# Fitting a minibinder to an acyl carrier protein

How can a binder cover exposed nonpolar side chains when charged and polar groups lie right beside them? Burying hydrocarbon is generally favorable, but stripping water from a polar group is costly unless it finds a new partner. This site on the actinorhodin polyketide synthase acyl carrier protein from Actinoplanes poses that problem to a 94-residue helical binder.

Target sequence: MTTFTMEDLGAVLKDAAGAPETGAWNDDVLDLPFYELGYDSLALLEVSARIGRQFKIAIPDDAVVEMKTPRIAVEYINARITGA

Starting binder: SVREEMIEELEELLDKLKEAEPDDYEEILEELKELVQKHIGKFGDEEEVRKLERISDFNFAPLEEDEDLSDEQIETYKRIILQVKIEELIDILQ

Co-folded model of the target and the binder:
């Protein structure tokens, strides 16, 4: 069983868009909107596409609309991995 | 209030986006920027002003210059970006 983690999300974000403006990538930022962390919607579209390829799951482009925070993104992606 | 009025205008713009054709996306972007600038001077919190300006300070040039995106993907991305940005502005105002 493959589980997508906050660490996985952080790695893809760093590779695609750089470190968060808040500096730290840990549980303290789980519920901050991505725009507070300095990640815009274009970066999120790129990240979503990379995750889909890496984890071999279909992530529709408009899923970015739902992925408002790191917690929501991690939960959304895990639901897609498990087929929910 | 200024917040409530602005939220109502943003929700109307979001409704407009739902019915829009791709040819309308640049107009909607301009309407979004004008809407933010119309109200921005009425806010006293400098950090809130910075967030509102930052979220609305974008354009579609990065999409149009991306050689890996098809015309259809560019249209889809424009709609998604507009929706995300409008919803982020509403979120800040609430």

Every structure and binding outcome here comes from computation rather than experiment. Each variant is built from and compared with the reference, the best design so far.

## 1. L63Q + K85G + E87D

Binder Leu63 grazes target Leu42, Lys85 grazes target Asp40 and Ser41, and Glu87 forms a salt bridge with target Lys68. What do these substitutions do to predicted affinity?

They reduce it sharply, and the binder can no longer be placed reliably. Glycine may destabilize helix 5, and the shorter aspartate may miss Lys68, but the effects cannot be separated.

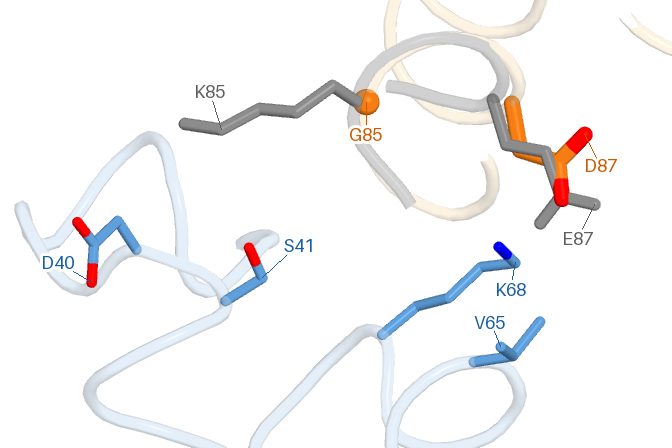
E87D and K85G overlaid on the reference pose near target Asp40, Ser41 and Lys68, with old side chains gray, new ones orange and target residues blue. Dashes in these pictures mark polar contacts in a single prediction; the text follows the consensus of the predictions, so the two can differ.

## 2. L63R + Q83E

Binder Leu63, in helix 4, brushes target Leu42, while Gln83, in helix 5, rests against target Val65. Does this pair improve predicted recognition?

No, it worsens greatly, again leaving the binding mode uncertain. Both substitutions put charge near nonpolar side chains, a plausible cost.

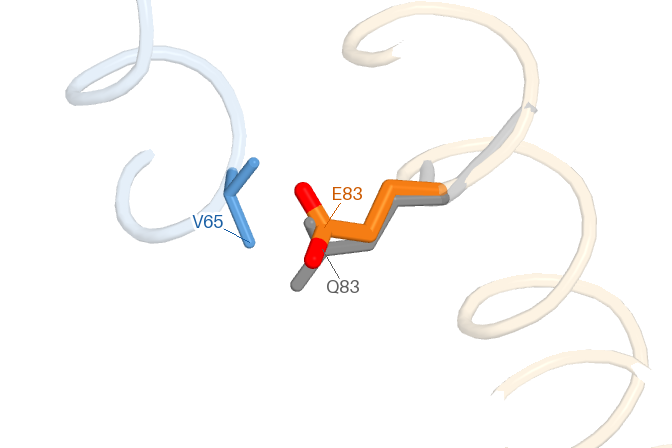
Q83E overlaid on the reference pose beside target Val65.

## 3. K18L + I80V

Binder Lys18, in helix 1, has no lasting partner on the target; Ile80, in helix 5, meets target Leu45, Asp61 and Asp62. What affinity change is expected?

None to speak of, so the reference stays. Leu18 remains unengaged, and Val80 touches target Leu45, Asp62, Val64 and Val65. A smaller branched side chain apparently serves here.

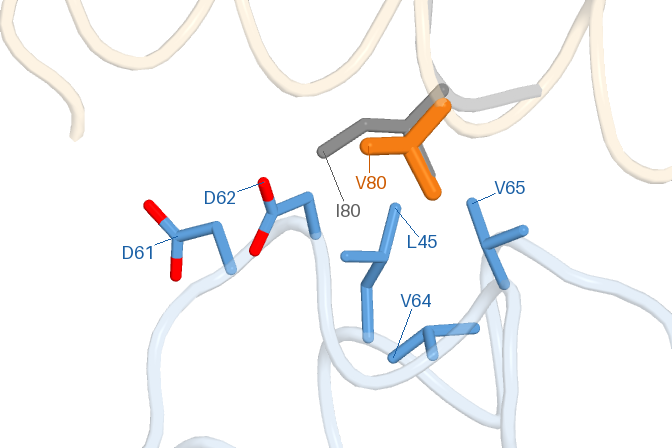
I80V among target Leu45, Asp61, Asp62, Val64 and Val65.

## 4. R54K + I92L

Binder Arg54, in helix 3, pairs with target Glu21, and Ile92, in helix 5, lies against target Tyr35. Is this variant predicted to bind more weakly or more strongly?

Probably neither, and it is set aside. Lys54 keeps the salt bridge, while Leu92 stays against Tyr35 and adds a backbone hydrogen bond to it. Conserved charge and nonpolar character likely explain the tie.

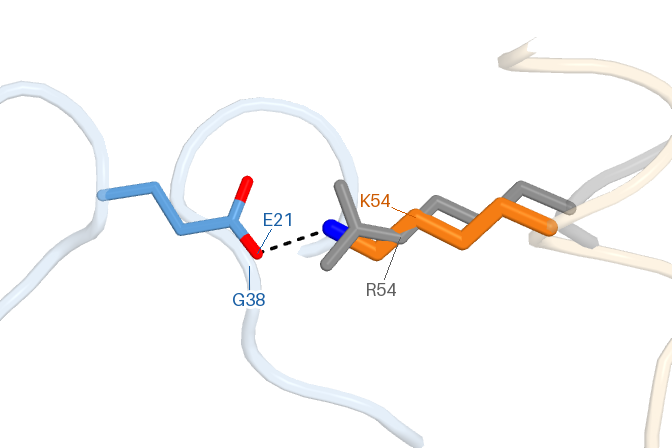
R54K near target Glu21 and Gly38.

## 5. K85N + E88N

In binder helix 5, Lys85 skims target Asp40 and Ser41, and Glu88 leans on target Tyr35. Can this variant out-bind the reference in the model?

Yes, it can, and it becomes the reference. Asn85 hydrogen-bonds to Ser41, and Asn88 stays against Tyr35. Binder Pro62 and Leu63 settle onto target Leu42, while Ile81 moves from target Leu45 to Ser41. A short amide may suit the serine hydroxyl better than lysine does, though either substitution could drive the gain.

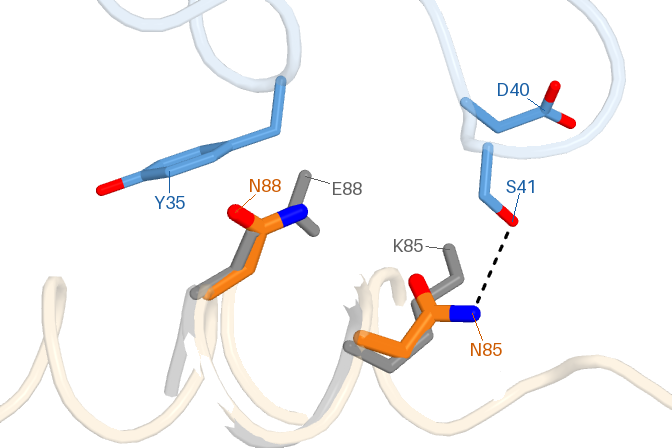
K85N and E88N with target Tyr35, Asp40 and Ser41.

## 6. L63H + Y77F

Binder Leu63 now covers target Leu42, and Tyr77, in helix 5, lies against target Leu45 and Asp61. What does this pair do to computed affinity?

It lowers it greatly. Phe77 keeps tyrosine's neighbors, but His63 only grazes Leu42 and Leu45, and binder Ile81 and Asn85 lose their hold on target Ser41. The more polar histidine may cover leucine poorly, although the missing tyrosine hydroxyl could also matter.

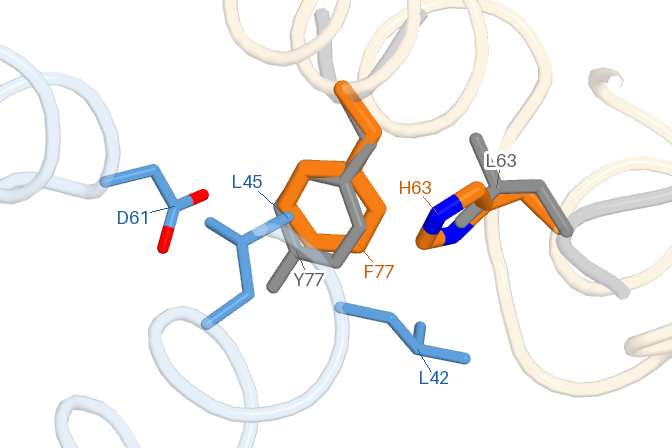
L63H and Y77F near target Leu42, Leu45 and Asp61.

## 7. Y77R + V84I

Binder Tyr77 contacts target Leu45 and Asp61; Val84, two turns along, meets target Ser41, Val64 and Val65. Does this pair improve modelled recognition?

Yes, it does, and both substitutions carry forward. Arg77 keeps those contacts and adds a salt bridge to Asp61, while Ile84 retains valine's partners. Binder Arg79 now pairs with target Asp62, and Ile80 reaches Val65. Arginine plausibly offers its hydrocarbon stem to leucine and its charge to aspartate; isoleucine may also fill its space better.

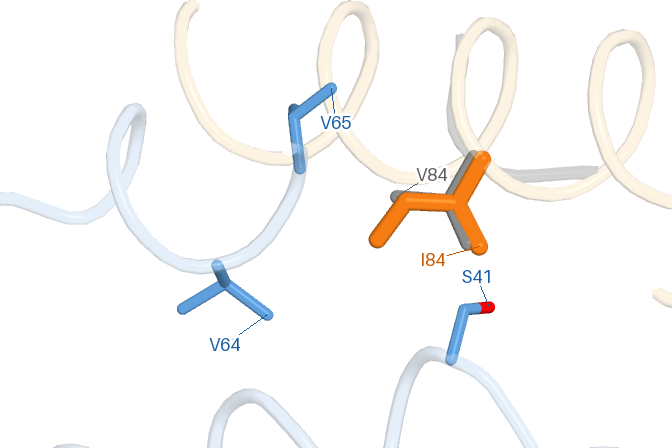
V84I against target Ser41, Val64 and Val65.

## 8. R79Q + Q83N + N85K

Binder Arg79 pairs with target Asp62, Gln83 touches target Val65, and Asn85 hydrogen-bonds to target Ser41. What is the expected change in affinity?

A large decrease. Gln79 disengages, and Asn83 and Lys85 merely brush those partners. Binder Phe58 replaces Leu63 against target Leu42, among other shifts. Losing the salt bridge and hydrogen bond probably contributes.

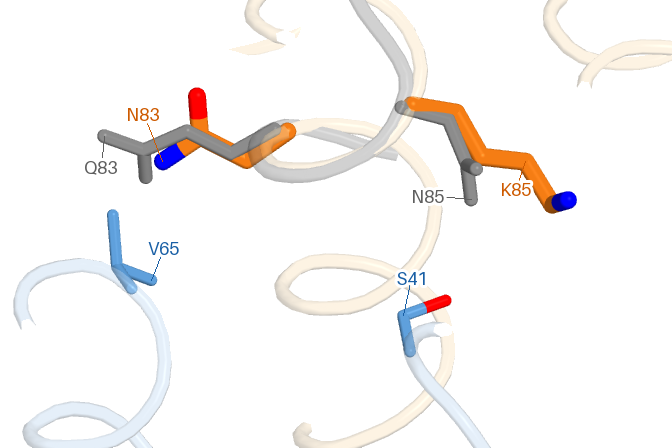
Q83N and N85K near target Ser41 and Val65.

## 9. E87W + I92V

Binder Glu87 pairs with target Lys68, and Ile92 touches target Tyr35. Would predicted binding be weaker or stronger?

Weaker, most likely. Trp87 lies against target Val65 and Lys68, and Val92 still reaches Tyr35. The ring may not repay the lost charge pairing, though the smaller valine could share the blame.

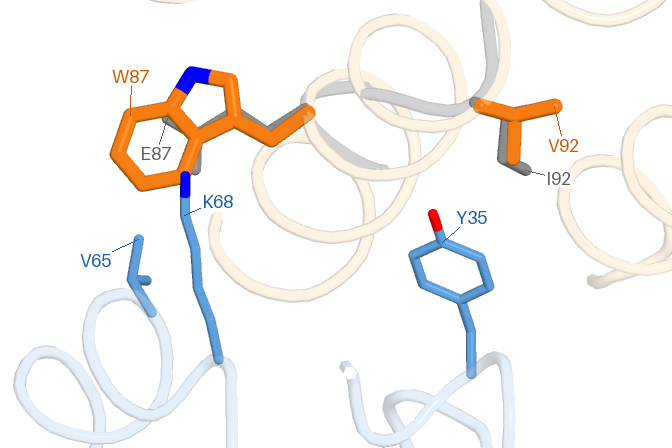
E87W and I92V with target Tyr35, Val65 and Lys68.

## 10. R79E + I84F

Binder Arg79 bridges to target Asp62, and Ile84 nestles among target Ser41, Val64 and Val65. Is this variant predicted to out-bind the reference?

No, it falls far short. Glu79 loses contact, while Phe84 extends its reach to target Leu44 and Lys68. Touching more residues need not help: Asp62 may repel the glutamate, and the ring may be too bulky.

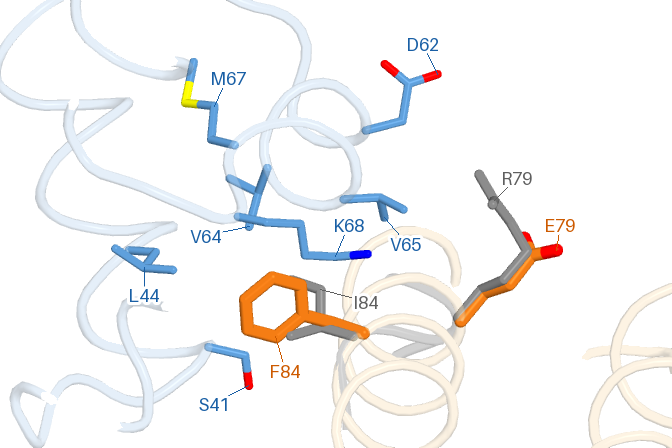
R79E and I84F near target Ser41, Leu44, Asp62, Val65 and Lys68.

## 11. I81S + I84Y

Binder Ile81 and Ile84 both touch target Ser41, and Ile84 also meets target Val64 and Val65. What happens to predicted affinity?

It drops steeply. Ser81 hydrogen-bonds to Ser41, and Tyr84 to the backbone of target Met67. However, binder Asn85 loses its bond to Ser41, and Asp91 its bond to target Tyr35. The new bonds seem to come at the expense of existing ones, perhaps because the ring crowds the interface.

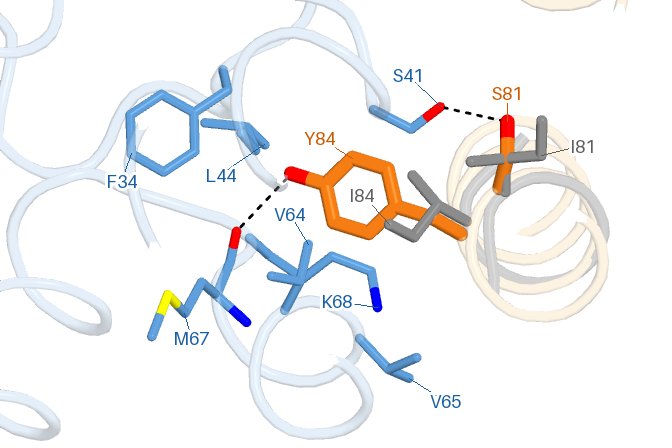
I81S and I84Y near target Ser41, Leu44, Val64, Val65 and Met67.

## 12. I80V + Q83P

Binder Ile80 touches target Asp61, Asp62 and Val65, sharing the last with binder Gln83. Does predicted recognition improve?

No, it worsens. Val80 keeps only Asp61, while Pro83 still meets Val65. Since I80V is tolerated in variant 3, on an earlier reference, suspicion falls on proline, which lacks the backbone NH that a helix needs.

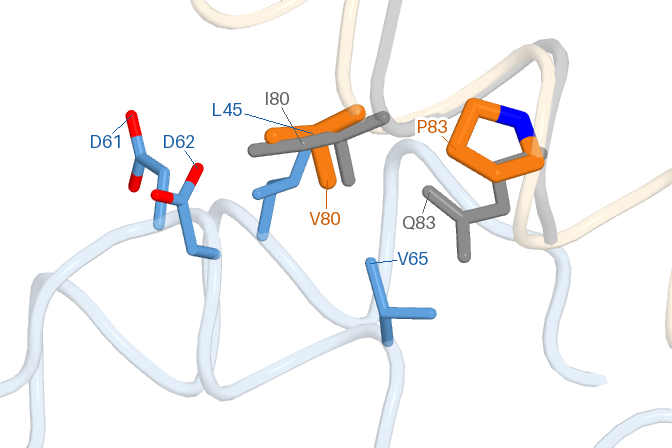
I80V and Q83P with target Leu45, Asp61, Asp62 and Val65.

## 13. E21K + I55Q + I81V

The binder's own Glu21 sits in a loop without a target partner. Ile55, in helix 3, touches target Tyr35, and Ile81 touches target Ser41. What affinity change is expected?

An increase, making this the reference. Lys21 stays unengaged, Gln55 only skims Tyr35, and Val81 meets target Leu42 as well as Ser41. Valine may fit more snugly, and lysine may favor the acidic target from a distance, but the contacts do not settle the cause.

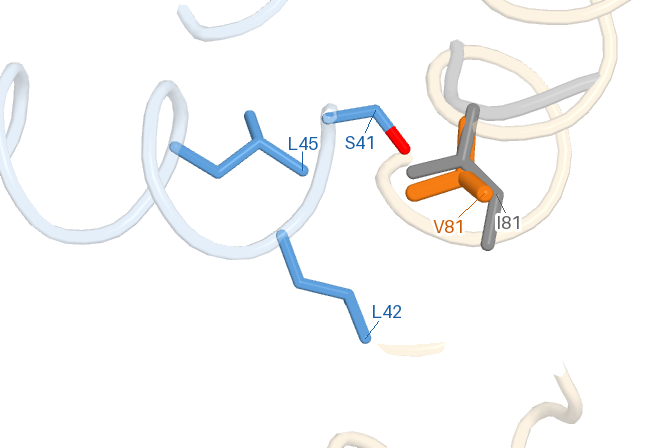
I81V beside target Ser41, Leu42 and Leu45.

## 14. N59Q + R77A + Q83Y

Binder Asn59, in a loop, makes no lasting contact. Arg77 engages target Leu45 and Asp61, and Gln83 meets target Val65. Would modelled binding weaken or strengthen?

Most likely it weakens a great deal. Gln59 grazes target Leu42 and Tyr83 keeps Val65, but Ala77 loses Asp61 and hardly reaches Leu45. Binder Arg79 also lets go of target Asp62, suggesting that Arg77 helps position its neighbors.

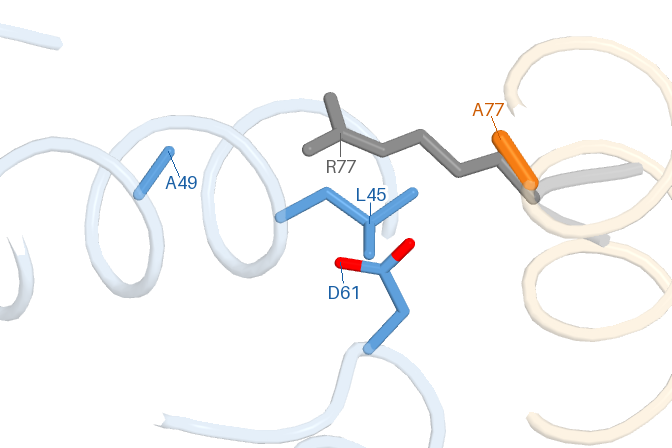
R77A near target Leu45, Ala49 and Asp61.

## 15. R77S + Q83A + I84F

Binder Arg77 bridges to target Asp61, while Gln83 and Ile84 both touch target Val65. Can this variant beat the reference in computed binding?

No, it trails by a wide margin. Ser77 and Ala83 scarcely reach the target, and the salt bridges to target Asp61 and Asp62 disappear. Phe84 again adds target Leu44, apparently without compensating.

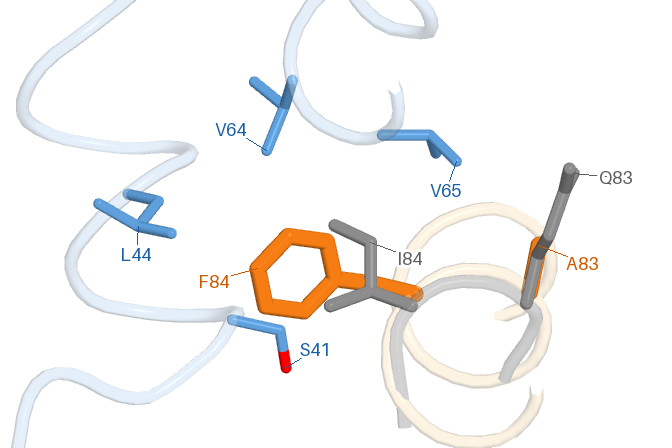
Q83A and I84F with target Ser41, Leu44, Val64 and Val65.

## 16. D57S + L89A

Neither binder Asp57, in a loop, nor Leu89, in helix 5, consistently touches the target. What does replacing them do to predicted affinity?

It leaves it about the same, and the reference stands. Ser57 and Ala89 also stay out of the interface, which probably explains the result.

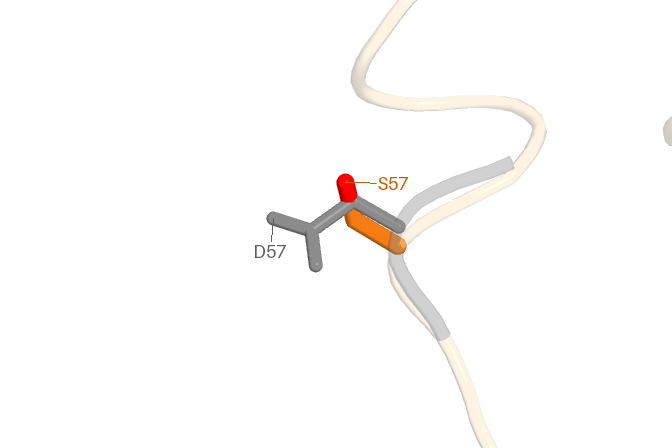
D57S, with no target residue close enough to show.

## 17. I80R + I84Q

Binder Ile80 covers target Leu45, Asp61, Asp62 and Val65; Ile84 covers target Ser41, Val64 and Val65. Does this pair improve computed recognition?

No, it is much worse. Arg80 forms salt bridges with Asp61 and Asp62, but Gln84 keeps only Ser41. The binder shifts, and its Arg79 loses Asp62. New charge pairs seemingly cannot replace nonpolar cover over the valines.

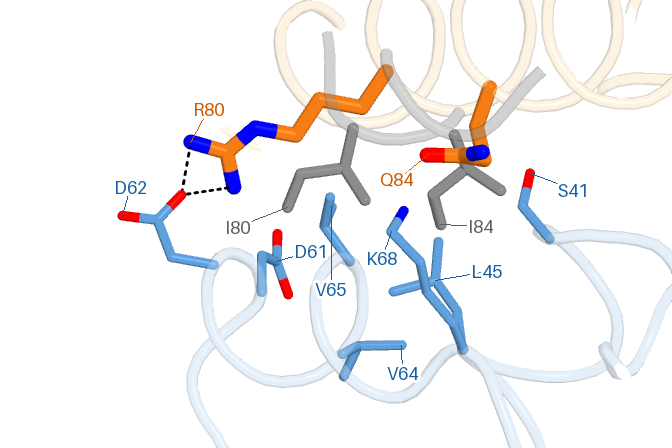
I80R and I84Q near target Ser41, Asp61, Asp62, Val64 and Val65.

## 18. R77Y + N88L

Binder Arg77 engages target Leu45 and Asp61, and Asn88 rests on target Tyr35. How is affinity expected to change?

It decreases sharply. Tyr77 keeps only Leu45, while Leu88 stays on Tyr35. Binder Asp91 gives up its hydrogen bond to Tyr35 and takes over target Lys68 from binder Glu87. Both this rearrangement and the lost Asp61 salt bridge may contribute.

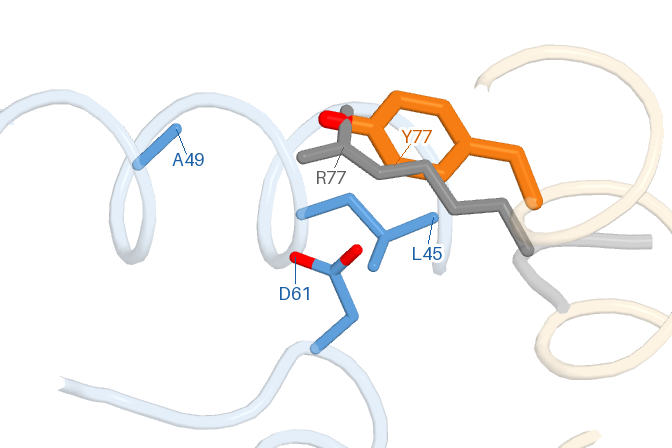
R77Y near target Leu45, Ala49 and Asp61.

## What this target wants

The best design is variant 13, which carries E21K + I55Q + Y77R + I81V + V84I + K85N + E88N and is predicted to bind far better than the start.

Final binder: SVREEMIEELEELLDKLKEAKPDDYEEILEELKELVQKHIGKFGDEEEVRKLERQSDFNFAPLEEDEDLSDEQIETRKRIVLQINIENLIDILQ

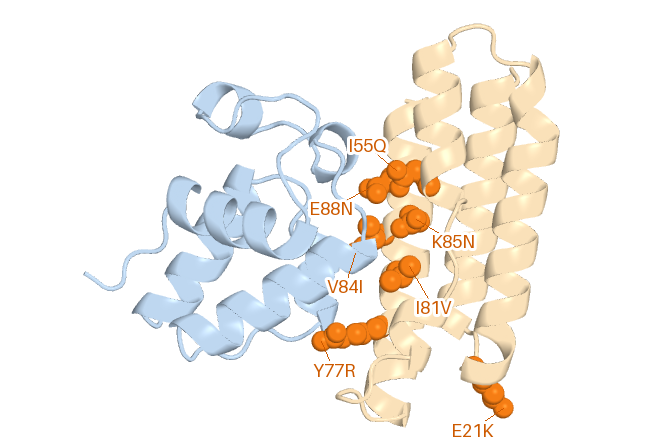
The final complex, with the target pale blue, the binder pale orange and side chains that differ from the start as orange spheres.

The predictions favor an interface carried by binder helix 5, with branched nonpolar side chains at its center. Ile80, Val81 and Ile84, helped by Pro62 and Leu63 from helix 4, cover target Leu42, Leu45, Val64 and Val65.

Around that center, they favor matched polar partners: binder Arg77 and Arg79 for target Asp61 and Asp62, Glu87 for target Lys68, and Asn85 for target Ser41. Positive side chains at binder positions 50, 51 and 54 meet target Glu21 and Glu36, while binder Asn88, Asp91 and Ile92 surround target Tyr35.

They disfavor variants with aromatic or polar residues at binder position 84, polar replacements for Leu63, proline or glycine in helix 5, or loss of the charge pairs at 77, 79 and 87. Because the substitutions always come in groups, each single-position preference remains an inference.